Designing a helical minibinder against a bacterial DUF192 domain-containing protein

How can one small protein cover a surface that is both oily and charged? That was the problem posed by our target, a bacterial DUF192 domain-containing protein. Its site combined a leucine-rich helix with a neighboring helix and loops where aromatic rings and prolines lay among lysines, arginines and other polar groups.

The target sequence was: MTRLRFLVAALGILLGGCTTLHAEPTYQHGTVTLPSGTAISVEIADTPAKRTLGLGKRDGLRSGWGMLFVFKNTGRHPFWMKDMRFTIDILWLRNRRIVHISRNVPPPASGEKPVTLDPPVSANLVLELAAGQAEALGLETGQSLRYQF

The starting binder, 84 residues long, was: DDEDDKKFFLFMEMLSEIRDELAEEGEPDPNVDLAYEALKKGDMKELKKRFKKFVDSEEDLSDEEKKEAVKEIKKFVKQLQKNQ

The first of the binder's four helices supplied most of the contacts. Each variant was compared with the parent sequence, meaning the best design up to that point. All structures and outcomes were computed predictions, and none was confirmed by experiment.

1. The F9Y substitution reduced predicted binding. Binder Phe9, in helix 1, had rested against target Thr52, Pro78, Phe79, Trp80 and Thr116. Tyrosine kept most of that arrangement but exchanged packing against Pro78 for a hydrogen bond to its backbone. That bond may not have repaid the cost of taking a hydroxyl group out of water.

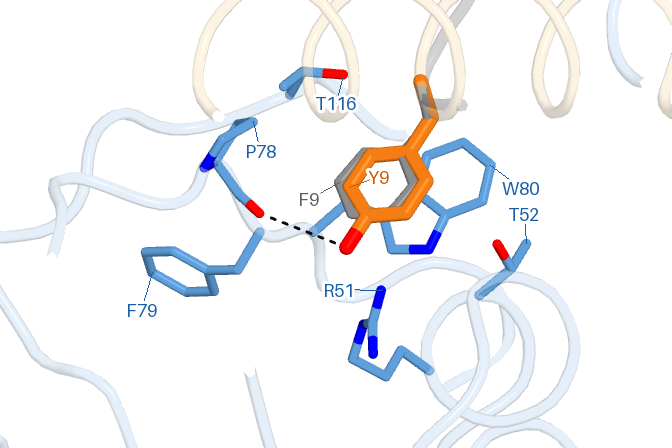
F9Y is shown with target Pro78, Phe79 and Trp80, with the old side chain gray, the new one orange and target residues blue. These views use one predicted model apiece and draw its polar contacts as dashes; some don't hold up in repeat predictions, and the text doesn't count them.

2. With E13Q, predicted binding improved. Binder Glu13, a turn farther along helix 1, had formed a salt bridge with target Arg51. Glutamine hydrogen-bonded to target Arg51, Thr52 and the Pro48 backbone, and also lay against Pro48. An amide both donates and accepts hydrogen bonds, which probably suited these mixed partners. E13Q entered the parent sequence.

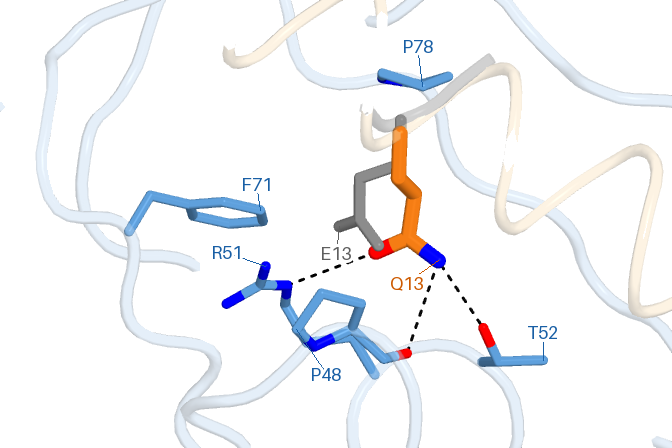
E13Q is shown with target Pro48, Arg51 and Thr52.

3. F51W gave weaker predicted binding. Binder Phe51, in helix 3, had no persistent target contact in this parent, whereas tryptophan reached target Leu7 and Ala10. Meanwhile, binder Gln13 lost its hold on target Pro48, suggesting that the larger ring shifted the binder at the expense of helix 1.

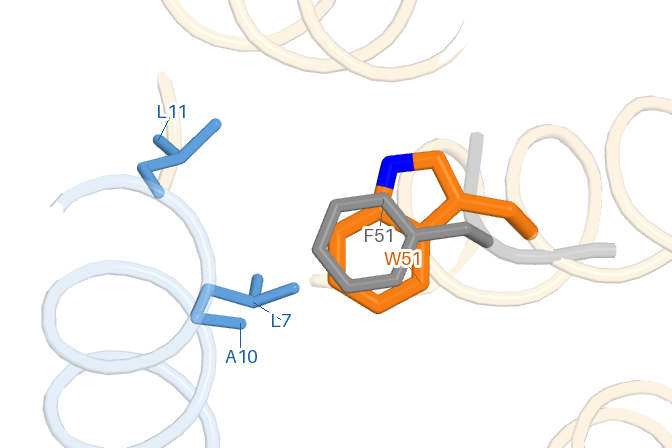
F51W appears beside target Leu7, Ala10 and Leu11.

4. E3V left predicted binding essentially unchanged. Near the start of helix 1, binder Glu3 had leaned on target Leu21, while valine only grazed Leu21 and His22. This contact seemed to contribute little, and the parent sequence kept glutamate.

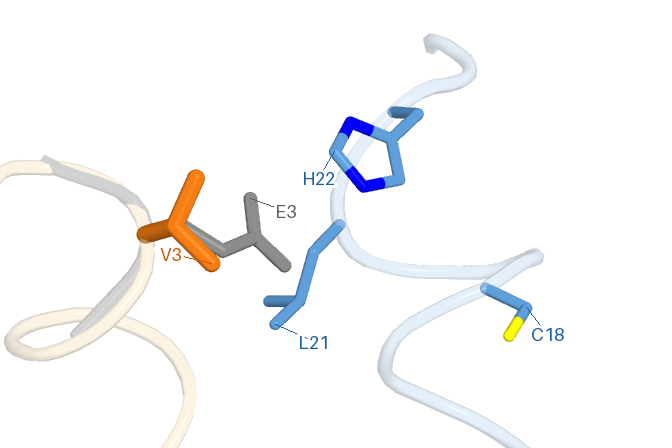
E3V is drawn with target Cys18, Leu21 and His22.

5. D20E made predicted binding stronger. Binder Asp20, in helix 1, had only skimmed the target loop from Asn73 to His77. Glutamate settled against target Asn73, Gly75 and His77, and binder Ser16 gained a hydrogen bond to that histidine. The extra methylene apparently supplied useful reach without altering the charge, and D20E was carried forward.

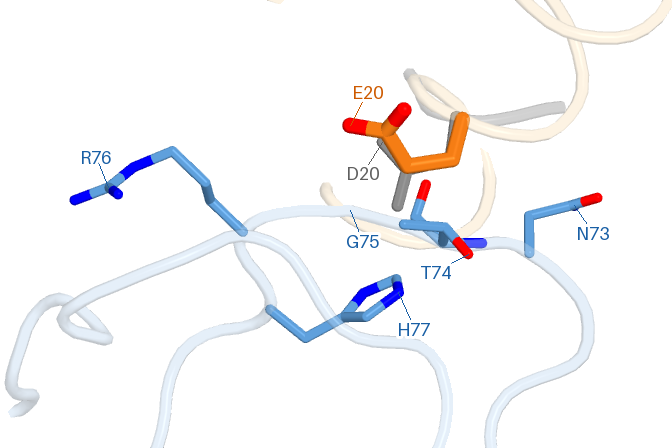
D20E appears alongside the target loop from Asn73 to His77.

6. Together, F8Y, F9Q and E72S greatly reduced predicted binding. In the parent, binder Phe8 brushed target Thr116, binder Phe9 occupied the pocket around target Phe79 and Trp80, and binder Glu72, in helix 4, met target Gly12 and Gly16. The variant could not be placed reliably. Losing the Phe9 ring was a plausible cause, although the substitutions were not tested separately.

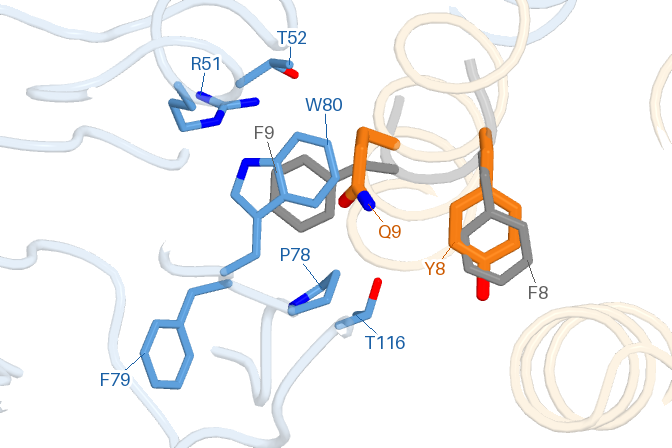
F9Q and F8Y are laid onto the parent's pose near target Phe79, Trp80 and Thr116.

7. F9D alone made predicted binding far weaker. The binder gave up the ring that had met target Pro78, Phe79 and Trp80, and no dependable complex emerged. Aspartate is short and strongly hydrated, so it probably could neither fill this largely nonpolar pocket nor tolerate burial there.

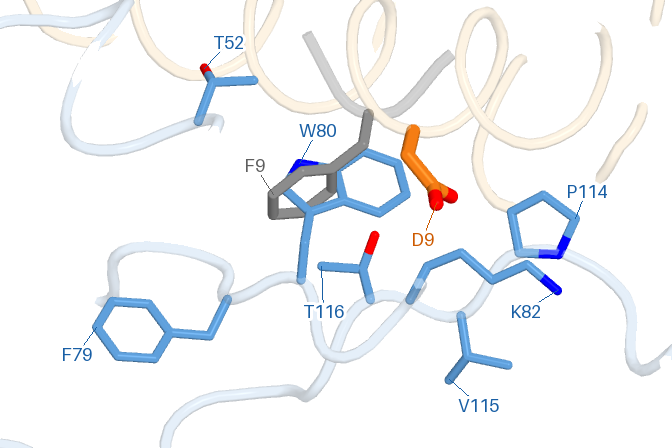
F9D is shown with target Phe79, Trp80 and Lys82.

8. After I18F, predicted binding was reduced. Binder Ile18, in helix 1, had touched target Leu4; phenylalanine instead met target Thr2, Arg3 and Phe6. Hydrogen bonds from binder Arg19 to the target Arg76 backbone and from binder Glu21 to target Asn73 disappeared. The bulky ring may have pulled this end of the helix out of register with the loop.

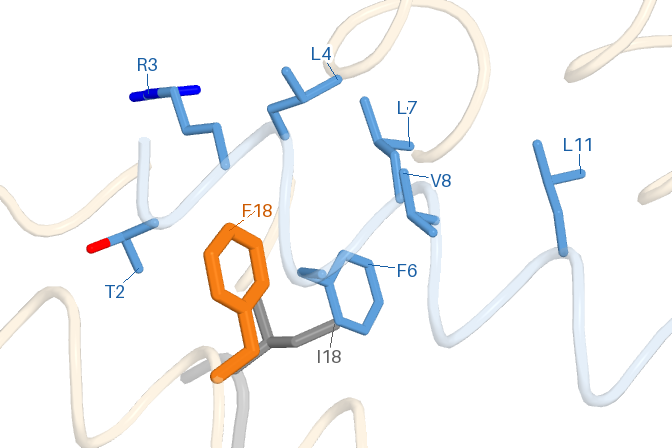
I18F appears with target Thr2, Arg3, Leu4 and Phe6.

9. I73L made no appreciable difference to predicted binding. Binder Ile73, in helix 4, had no regular partner on the target, and leucine made only glancing contact with target Leu15. Swapping similar hydrocarbons at the margin seemed to offer little, so isoleucine stayed.

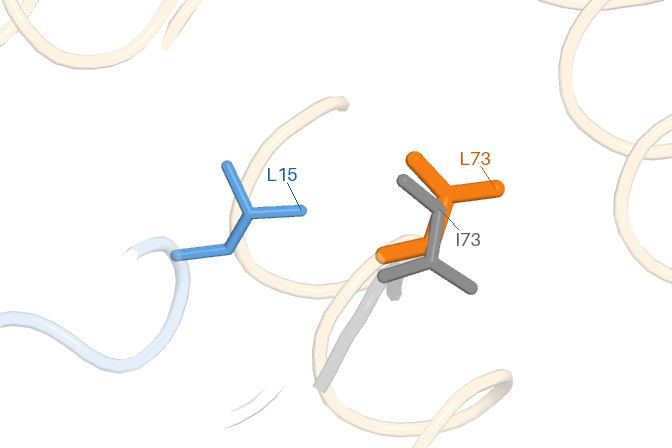
I73L is drawn beside target Leu15.

10. S16H sharply reduced predicted binding. In helix 1, histidine preserved binder Ser16's hydrogen bond to target His77 and added packing against His77 and Pro78. However, binder Arg19, Glu20 and Glu21 lost contacts with target Arg76, Gly75 and Asn73, respectively. A small side chain here probably let its neighbors approach the loop.

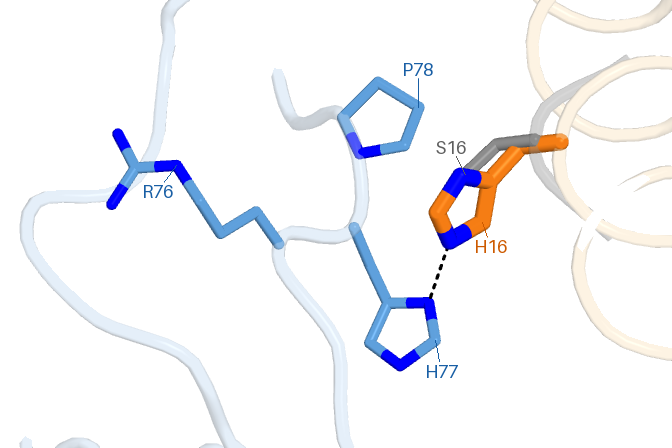
S16H is shown with target Arg76, His77 and Pro78.

11. The combination of K6E, L10M and E58Q improved predicted binding. In helix 1, binder Lys6 had sat near the like charges of target Lys57 and Lys82. Glutamate formed a salt bridge with Lys82 and met target Trp80, although it lay close to negative target Asp83. Binder Leu10 had contacted target Pro48, and the longer, flexible methionine extended this to Leu14, Leu21, Ala49 and Thr52. In a binder loop, Gln58 touched target Leu4 more lightly than glutamate had. Charge pairing and broader packing could both have helped, but their shares were unknown. All three substitutions joined the parent sequence.

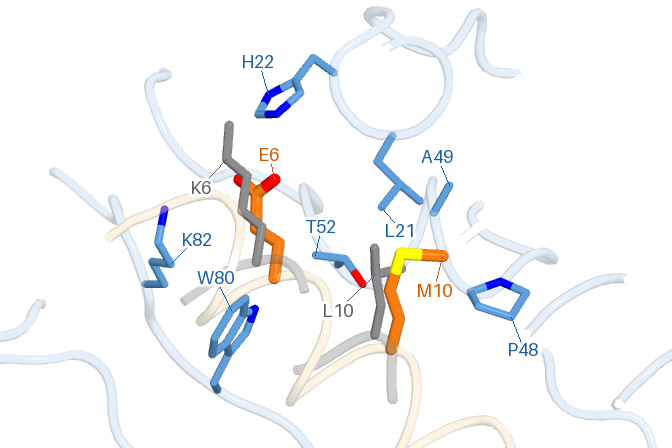
L10M and K6E appear with target Leu21, Pro48, Thr52, Trp80 and Lys82.

12. With M44F, predicted binding was about the same. Neither methionine nor phenylalanine at this helix 3 position engaged the target consistently, so the ring presumably had nothing to work with. The substitution was not retained.

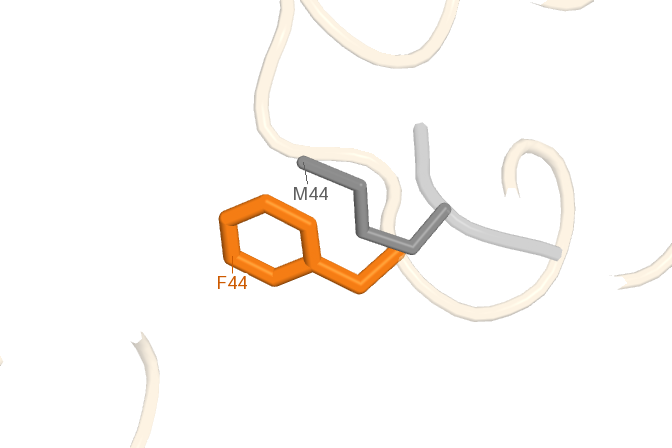
M44F is shown with no target residue near enough to be drawn.

13. I18F, now made in the updated parent sequence, again weakened predicted binding. Binder Ile18 had rested on target Leu7, and phenylalanine added target Arg3 and Leu4. Once more, binder Arg19 and Glu21 lost their hydrogen bonds to target Arg76 and Asn73. The repetition supported the idea that extra bulk here disturbed the loop contacts.

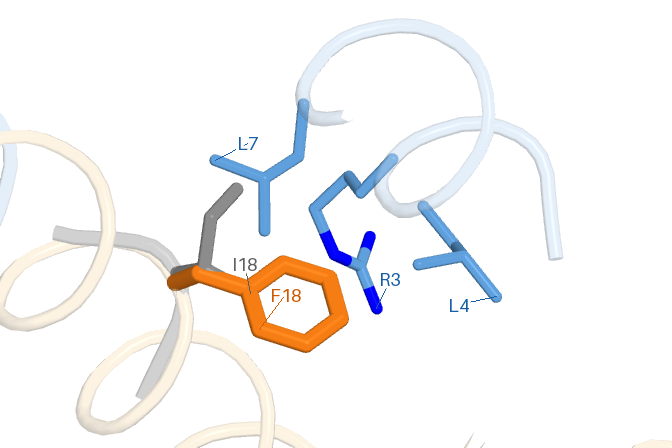
I18F is drawn with target Arg3, Leu4 and Leu7.

14. A variant carrying E6H, M12Q and Y36L had much weaker predicted binding. Binder His6 stayed against target Lys82 but lacked glutamate's salt bridge. Binder Gln12 hydrogen-bonded to target Thr116, which methionine had only brushed, while binder Leu36, in helix 2, lost tyrosine's contact with target Pro78. The bond from binder Glu21 to target Asn73 also vanished. These losses may have outweighed the gains, though no single substitution could be blamed.

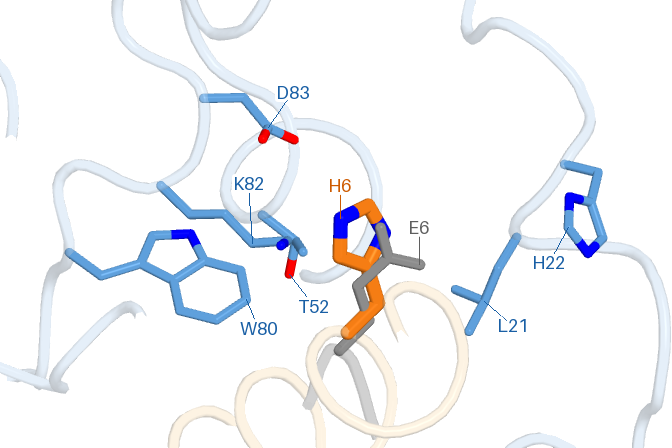
E6H appears with target Thr52, Trp80, Lys82 and Asp83.

15. Combining M12I, F51I and L61F greatly reduced predicted binding. Binder Ile12 sat more closely against target Pro78 and Thr116, binder position 51 switched from target Leu11 to Leu7, and Phe61, in a binder loop, met target Thr2, Leu4 and Arg5. Yet binder Ser16 lost its hydrogen bond to target His77, and binder Glu21 its salt bridge to target Arg3. Collectively, the new packing seemed to displace useful polar contacts.

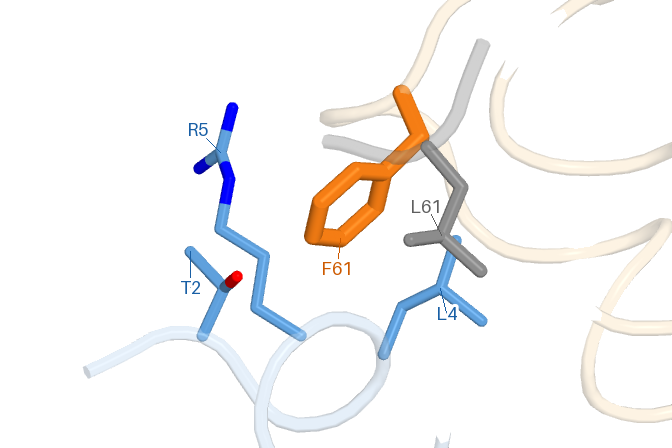
L61F is shown beside target Thr2, Leu4 and Arg5.

16. With E3D, E17K and E21K, predicted binding was far weaker, and the binder's placement became uncertain. In the parent's helix 1, Glu3 had hydrogen-bonded to target His22, Glu17 had paired with target Arg51, and Glu21 with target Arg3 and Lys72. The lysines likely turned attraction into repulsion, although shortening binder residue 3 could also have contributed.

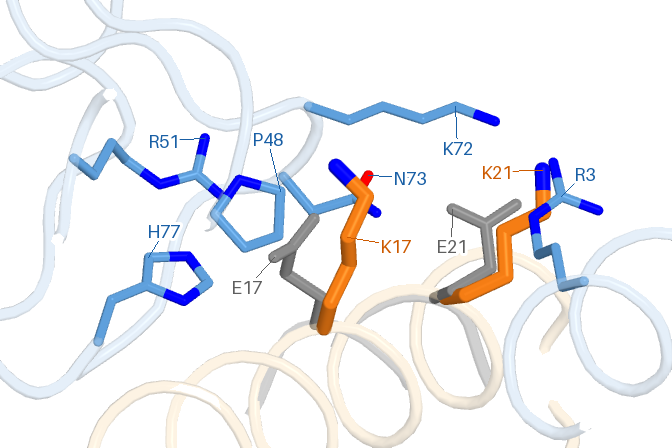
E21K and E17K are laid onto the parent's pose near target Arg3, Arg51 and Lys72.

17. The reversion Q13E reduced predicted binding. Binder Glu13 recovered its salt bridge with target Arg51 and touched target Phe71 and Pro78, but surrendered glutamine's hydrogen bonds to target Thr52 and the Pro48 backbone. A carboxylate cannot donate to a backbone carbonyl, which may explain why the amide was preferred in both backgrounds.

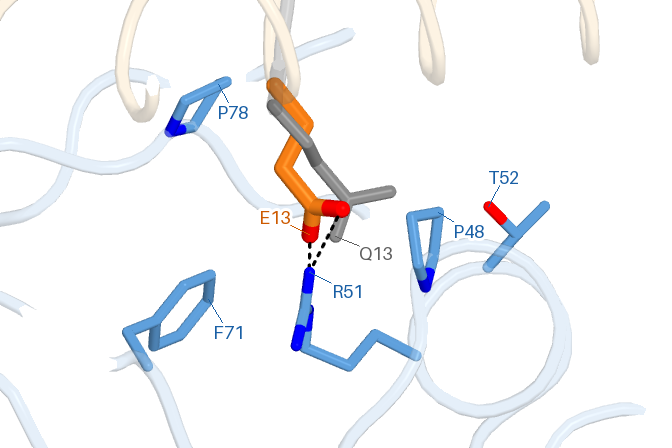
Q13E appears with target Pro48, Arg51, Thr52 and Phe71.

18. D2N, F9E and M10D together left predicted binding much weaker, with no trustworthy arrangement of the complex. Binder Asp2 had paired with target Lys82, while binder Phe9 and Met10 had covered the surface around target Trp80 and Pro48. Charging both nonpolar side chains was probably costly despite the basic residues nearby, but the individual effects were unresolved.

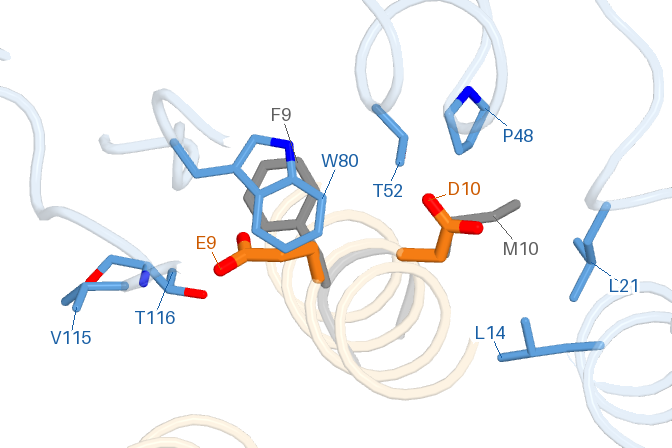
M10D and F9E are laid onto the parent's pose near target Leu14, Pro48 and Trp80.

19. The variant with F9I, F11N and L61A showed a large reduction in predicted binding and could not be positioned with any certainty. It removed the binder's Phe9 ring from beside target Trp80 and its Phe11 ring from target Leu11, and shortened binder Leu61, which had grazed target Arg5. Branched isoleucine may have been a poor replacement for a flat ring, but the accompanying substitutions left that open.

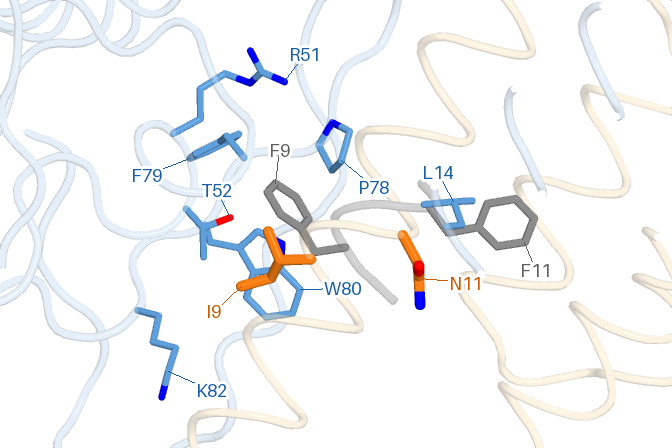
F9I and F11N are drawn with target Leu14, Pro78, Phe79 and Trp80.

The best design was variant 11, which carried K6E, L10M, E13Q, D20E and E58Q. Its predicted binding was far stronger than that of the starting binder, and its interface was modelled with confidence.

Its sequence was: DDEDDEKFFMFMQMLSEIREELAEEGEPDPNVDLAYEALKKGDMKELKKRFKKFVDSQEDLSDEEKKEAVKEIKKFVKQLQKNQ

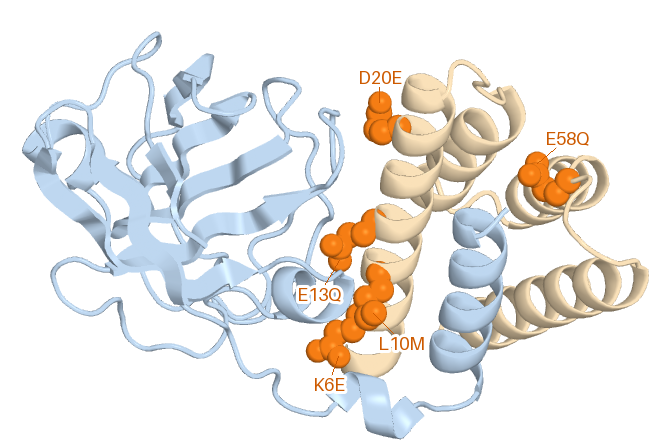
The whole final complex is shown with the target pale blue, the binder pale orange and the side chains that differ from the start as orange spheres.

So what did this target want from a binder? The predictions favored an interface carried by helix 1, with a nonpolar center: binder Phe9 against target Pro78, Phe79 and Trp80, and binder Met10 spanning target Leu14, Leu21 and Pro48. Acidic side chains flanked it, with binder Asp2 and Glu6 facing target Lys82, binder Glu17 facing target Arg51, and binder Glu21 facing target Arg3 and Lys72. Support for Met10 and these acids came only from contacts and combined substitutions. Single substitutions favored phenylalanine at binder position 9, an amide at 13, small serine at 16, isoleucine over phenylalanine at 18, and the longer acid at 20.

The predictions disfavored polar groups at binder position 9, extra bulk at 16, 18 and 51, and probably positive charge at 17 and 21. Above all, they favored preserving the hydrogen bonds to the target loop from Asn73 to His77, since added packing repeatedly came with weaker predicted binding when those bonds were lost.